The target is a thioredoxin-like fold domain-containing protein from Caldilinea aerophila.

Target sequence: MKQAAPLQLKVYVTPHCFNCDYAMEIAETVRRRYPHVAVQVIDLSDPQEPRPEIVFATPTYLLNGCVWSLGNPSQQQIEKTFGRVAEHSS

Starting nanobody, numbered sequentially along the chain: DVQLVESGGGSVQAGGSLRLSCAASGRTSSIEAMAWFRQAPGKEREFVVAIGLSDGSTSYADSVKGRFTISVDNAKDTVYLQMNSLKPEDTAVYYCAALAYDPDTGLMPLYWGLGTQVTVSS

Every structure and binding effect described here is computed by a predictive model, not measured.

What does M108I do? The binder's Met108, in CDR3, forms a backbone-to-backbone hydrogen bond with target Val67 and rests against Val67 and Leu70. The edit is predicted to be strongly deleterious, leaving no reliable pose. Isoleucine branches close to the backbone and may fit these surroundings less easily than flexible methionine.

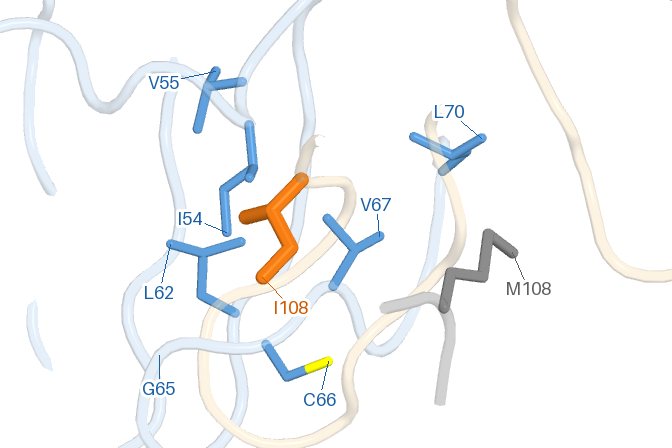
M108I overlaid on the starting pose, with the old side chain gray, the new one orange and target residues, including Val67 and Leu70, blue. The close-ups each come from a single predicted structure, whose polar contacts are dashed; some don't hold up in repeat predictions, and the text doesn't count them.

How does G106I fare? Gly106 in CDR3 only grazes target Trp68. This mutant is predicted to bind far more weakly and cannot be placed with confidence. The loop may need glycine's flexibility or small size.

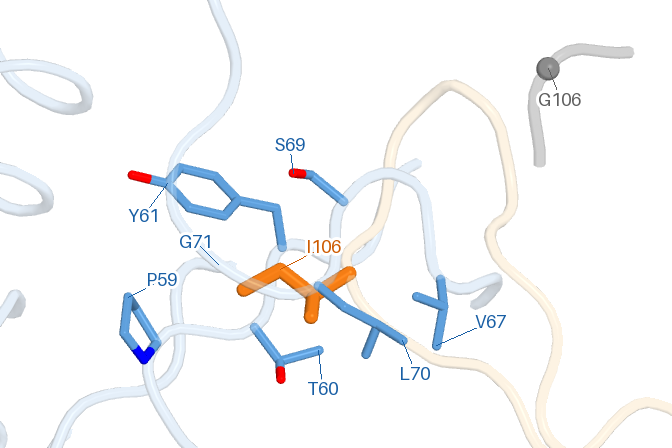
G106I overlaid on the starting pose, near target Val67, Ser69 and Leu70.

What happens with L99P+L110A? Both leucines lie in CDR3 and touch target Phe56, with Leu99 also reaching Val67 and Leu110 reaching Ile54. The pair is predicted to be highly deleterious, and no convincing complex forms. Both edits remove nonpolar bulk and proline constrains the backbone, but their effects cannot be separated.

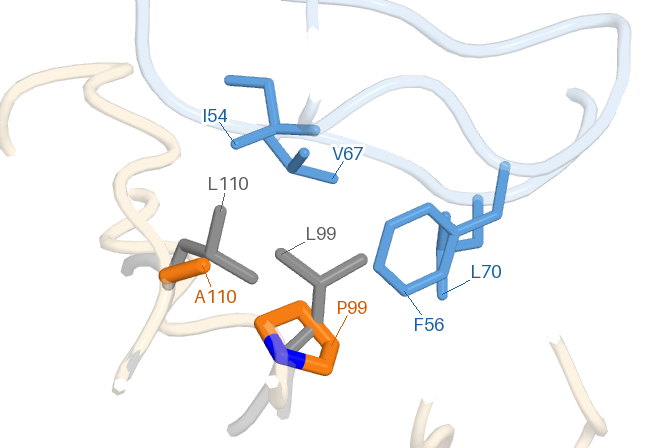
L99P+L110A overlaid on the starting pose, with target Ile54, Phe56 and Val67.

What is the effect of A33K? Ala33 in CDR1 sits against target Phe56. Predicted binding is much weaker, with no dependable pose. A long, charged lysine probably suits this close nonpolar contact poorly.

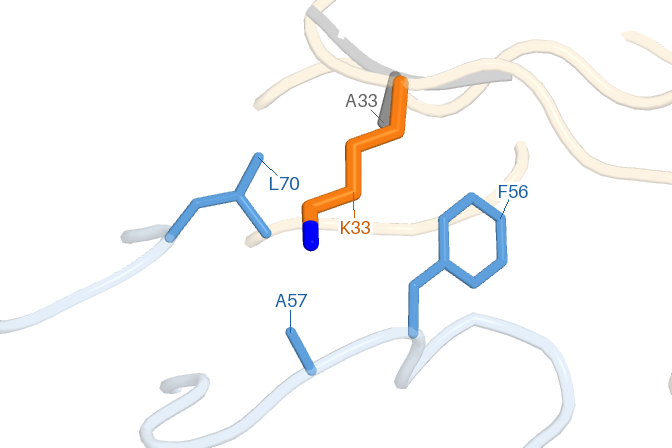
A33K overlaid on the starting pose, beside target Phe56 and Ala57.

What about A35Q+L99N? The binder's Ala35 touches target Phe56, while Leu99 touches Phe56 and Val67. The mutant is predicted to bind much more weakly. Gln35 still meets Phe56, but Asn99 touches only Leu70. In the binder's framework, Phe47 replaces Phe37 against Phe56, and Trp112 leaves target Glu53. Polar amides may be poor partners for this nonpolar patch, though either edit could be responsible.

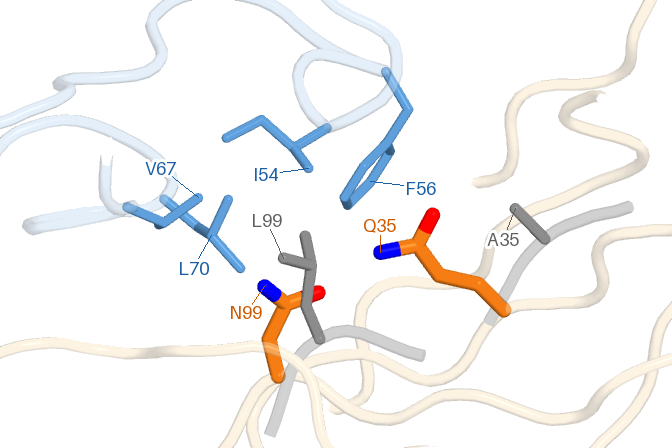
A35Q+L99N with target Ile54, Phe56, Val67 and Leu70.

What does G52E bring? Gly52 in CDR2 has no consistent contact with the target. The edit is predicted to be beneficial, and this mutant becomes the current lead. Glu52 only brushes target Ala57 and Leu70, too little to explain the gain. Replacing glycine may steady the loop.

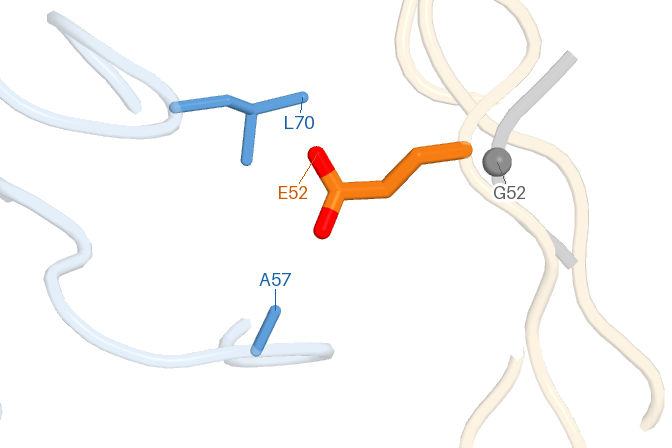
G52E beside target Ala57 and Leu70.

How does M108I behave with Glu52 in the binder? Met108 still hydrogen-bonds through its backbone to target Val67 and touches Val67 and Leu70. The edit is again predicted to be strongly deleterious, with no trustworthy pose. Glu52 apparently does not help accommodate the branched side chain.

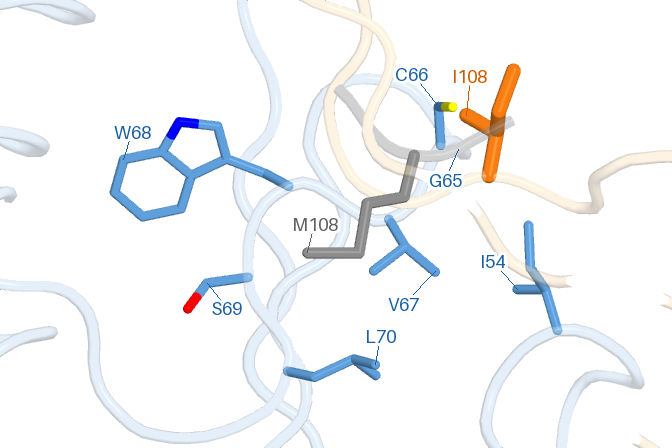
M108I overlaid on the current lead's pose, near target Val67, Trp68 and Leu70.

What follows from A33Y+L107I? The binder's Ala33 meets target Phe56, and Leu107 in CDR3 lies against target Leu63, Cys66 and Trp68. The mutant is predicted to bind far more weakly, and its placement is uncertain. Tyrosine may crowd Phe56, or isoleucine may fit the other patch badly.

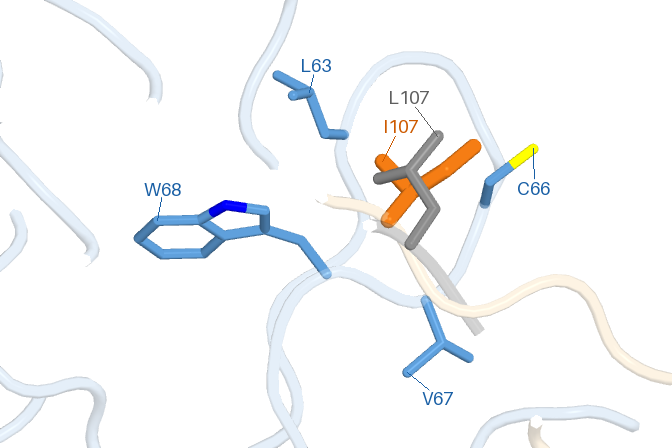
L107I with target Leu63, Cys66 and Trp68.

How does E32F+A35L compare? In CDR1, Glu32 skims target Leu70 and Ala35 touches target Phe56. Together the edits are predicted to be deleterious. Phe32 still only skims Leu70, and Leu35 keeps the Phe56 contact. The binder's Phe47 and Glu52 gain Phe56 as Phe37 loses it, and Trp112 loses target Glu53. The extra bulk seems to shift the packing without improving it, though neither edit is isolated.

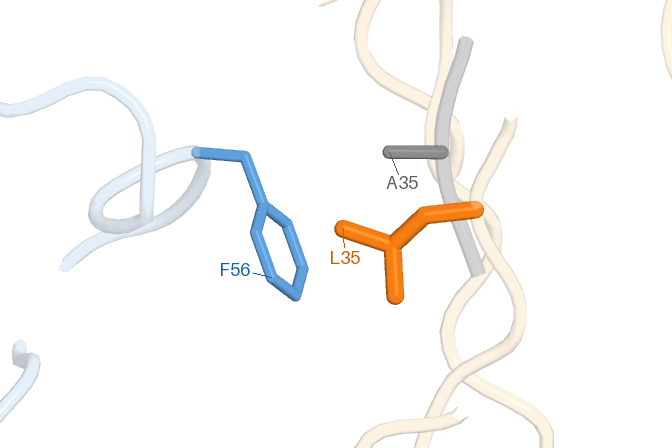
A35L beside target Phe56.

What does L99Y change? In the current lead, Leu99 nestles among target Ile54, Phe56, Val67 and Leu70. The edit is predicted to be neutral and is not kept. Tyr99 hydrogen-bonds to the Ile54 backbone and packs against the other three. The binder's Phe47 and Glu52 take over from Ala35 and Phe37 at Phe56, while Trp112 leaves target Glu53. The gains and losses may roughly cancel.

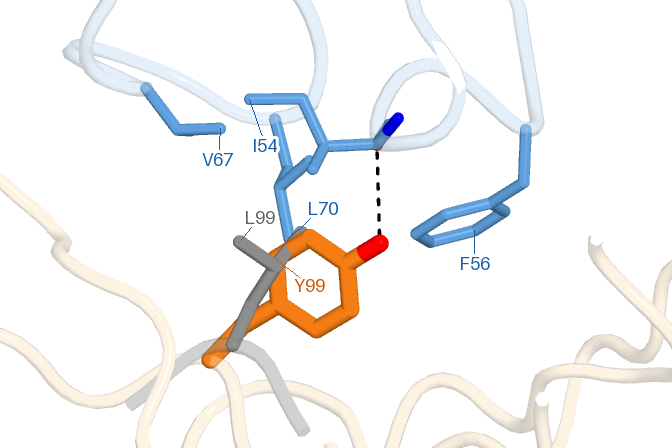
L99Y with target Ile54, Phe56, Val67 and Leu70.

What is the result of M108E? The binder's Met108 touches target Val67 and Leu70, alongside its backbone bond to Val67. Binding is predicted to be far weaker. Glu108 retains the bond and the Val67 contact but loses Leu70. A charge on this nonpolar surface is probably costly, even with the backbone pairing intact.

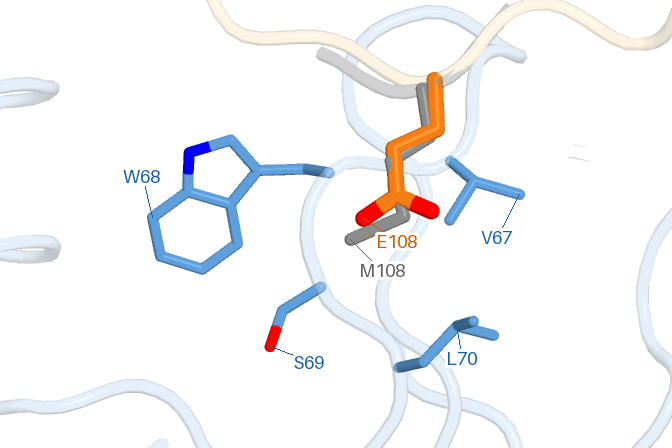
M108E with target Val67, Trp68 and Leu70.

How does L99V perform? The binder's Leu99 spans target Ile54, Phe56, Val67 and Leu70. The edit is predicted to be highly deleterious. Val99 reaches only Phe56 and Leu70, suggesting that a nonpolar side chain here must also be long enough to bridge the patch.

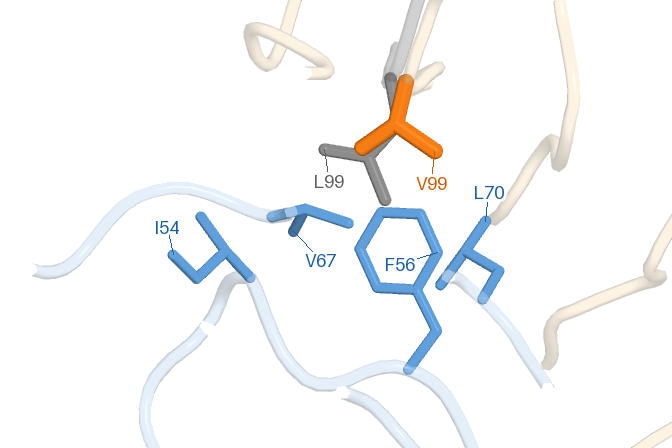
L99V with target Ile54, Phe56, Val67 and Leu70.

What does A33K do in the current lead? The binder's Ala33 still rests on target Phe56. As before, the mutant is predicted to bind much more weakly and has no credible pose. With the earlier tyrosine mutant, this suggests that there is little spare room here.

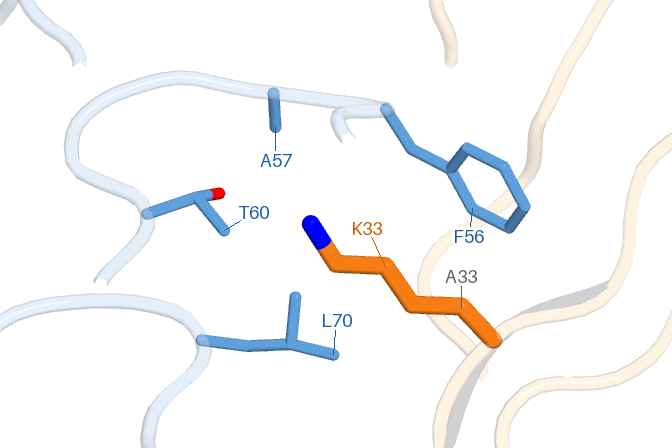
A33K overlaid on the current lead's pose, near target Phe56, Ala57 and Leu70.

What about L99R? The binder's Leu99 contacts target Ile54, Phe56, Val67 and Leu70, all nonpolar. Arginine is predicted to be strongly deleterious, yielding no reliable complex. It has the length, but would probably bury a charge without a partner.

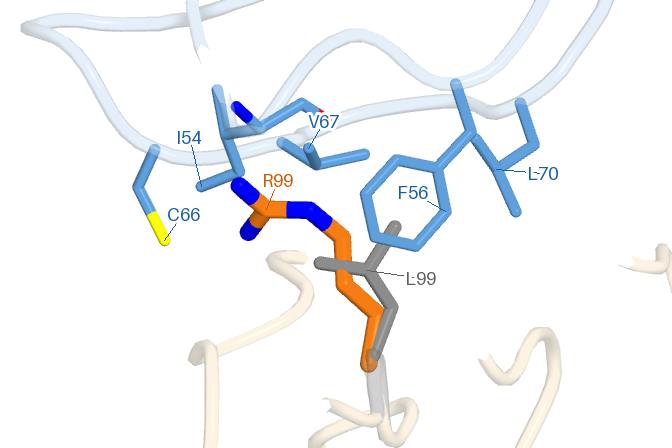
L99R overlaid on the current lead's pose, among target Ile54, Phe56, Val67 and Leu70.

And L99Q? This replaces the same leucine, which touches those same target residues, with an uncharged amide. The mutant is predicted to bind far more weakly, and its pose is unresolved. Even without a charge, a side chain seems to need a substantial nonpolar body here.

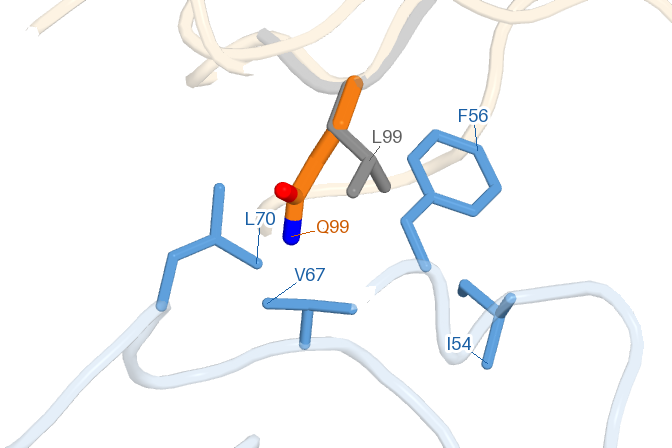
L99Q overlaid on the current lead's pose, among target Ile54, Phe56, Val67 and Leu70.

What comes of E32D+A35D? The binder's Glu32 lightly touches target Leu70, and Ala35 lies against target Phe56. The pair is predicted to be highly deleterious, with no convincing placement. A carboxylate beside the Phe56 ring is a plausible cause, but shortening residue 32 may also matter.

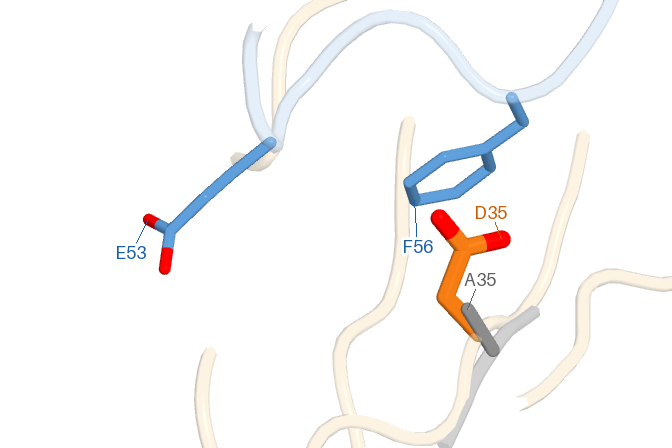
A35D overlaid on the current lead's pose, near target Glu53 and Phe56.

How does L99Y+M108I fare? The binder's Leu99 covers target Ile54, Phe56, Val67 and Leu70, while Met108 touches the last two and bonds to the Val67 backbone. The mutant is predicted to bind more tightly and becomes the current lead. Tyr99 keeps the leucine's contacts and hydrogen-bonds to the Ile54 backbone. Ile108 keeps the Val67 bond and contact, trading Leu70 for target Trp68. The surrounding contacts shift as they did with L99Y alone. Separately, one edit is neutral and the other strongly deleterious, so the gain depends on the combination. Tyrosine may reshape the packing so that isoleucine fits.

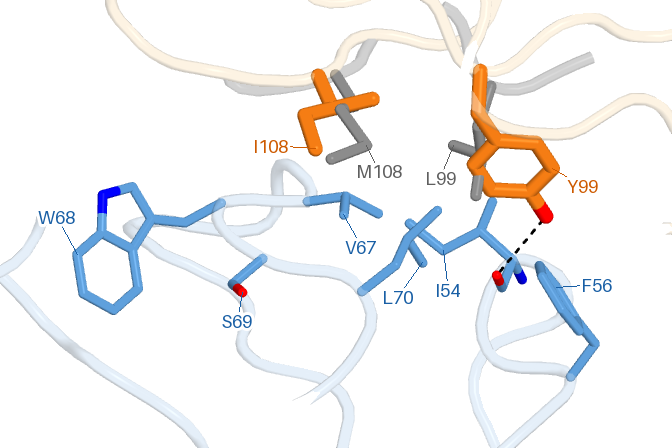
L99Y+M108I with target Ile54, Phe56, Val67, Trp68 and Leu70.

What does L110V do? In the current lead, Leu110 touches only target Ile54. The edit is predicted to be beneficial and is kept. Val110 touches the same residue, so the contacts do not explain the gain. A smaller side chain may sit more comfortably alongside the binder's Tyr99.

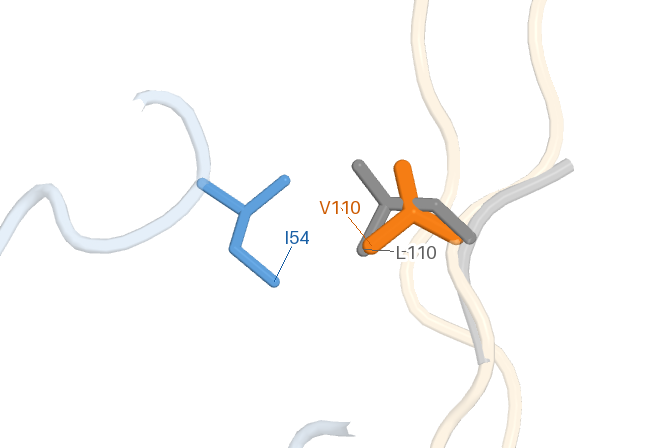
L110V beside target Ile54.

The best design carries G52E+L99Y+M108I+L110V. It has a confidently modelled interface and is predicted to bind far more tightly than the starting nanobody.

Final sequence: DVQLVESGGGSVQAGGSLRLSCAASGRTSSIEAMAWFRQAPGKEREFVVAIELSDGSTSYADSVKGRFTISVDNAKDTVYLQMNSLKPEDTAVYYCAAYAYDPDTGLIPVYWGLGTQVTVSS

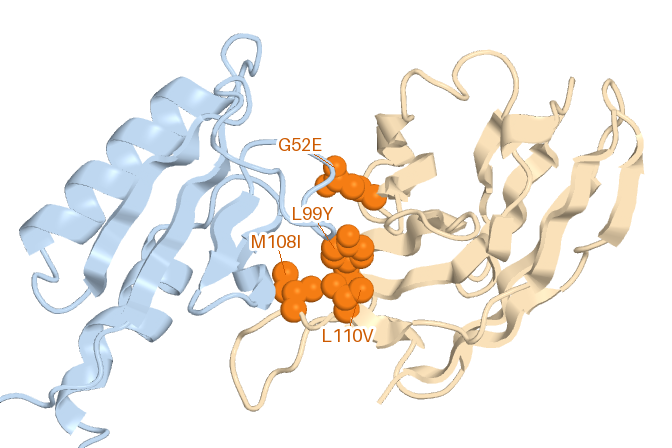
The final complex, with the target pale blue, the binder pale orange and the changed side chains as orange spheres.

The predictions favor a binder that closely covers the target's nonpolar Ile54, Phe56, Val67 and Leu70. Binder position 99 spans them all and needs a large, mostly nonpolar side chain: leucine, or tyrosine with its added hydrogen bond. Position 108 pairs with the Val67 backbone and suits methionine, or isoleucine when Tyr99 is present. In that setting, valine is preferred to leucine at 110.

Around target Phe56, the favored design has the binder's Ala33, Phe47, Ala50 and Glu52. Its Leu107 covers target Leu63, Cys66 and Trp68. Framework Arg45 forms a salt bridge with target Glu53, flanked by the binder's Phe37 and Trp112, although these framework residues are never varied.

The predictions argue against short, charged or amide side chains at binder position 99, glutamate at 108, lysine at 33 and isoleucine at 106. Keeping alanine at 35 also looks safer, though its replacements appear only in paired edits. Neighboring positions are best judged together, since an edit that is deleterious alone can be beneficial with a partner.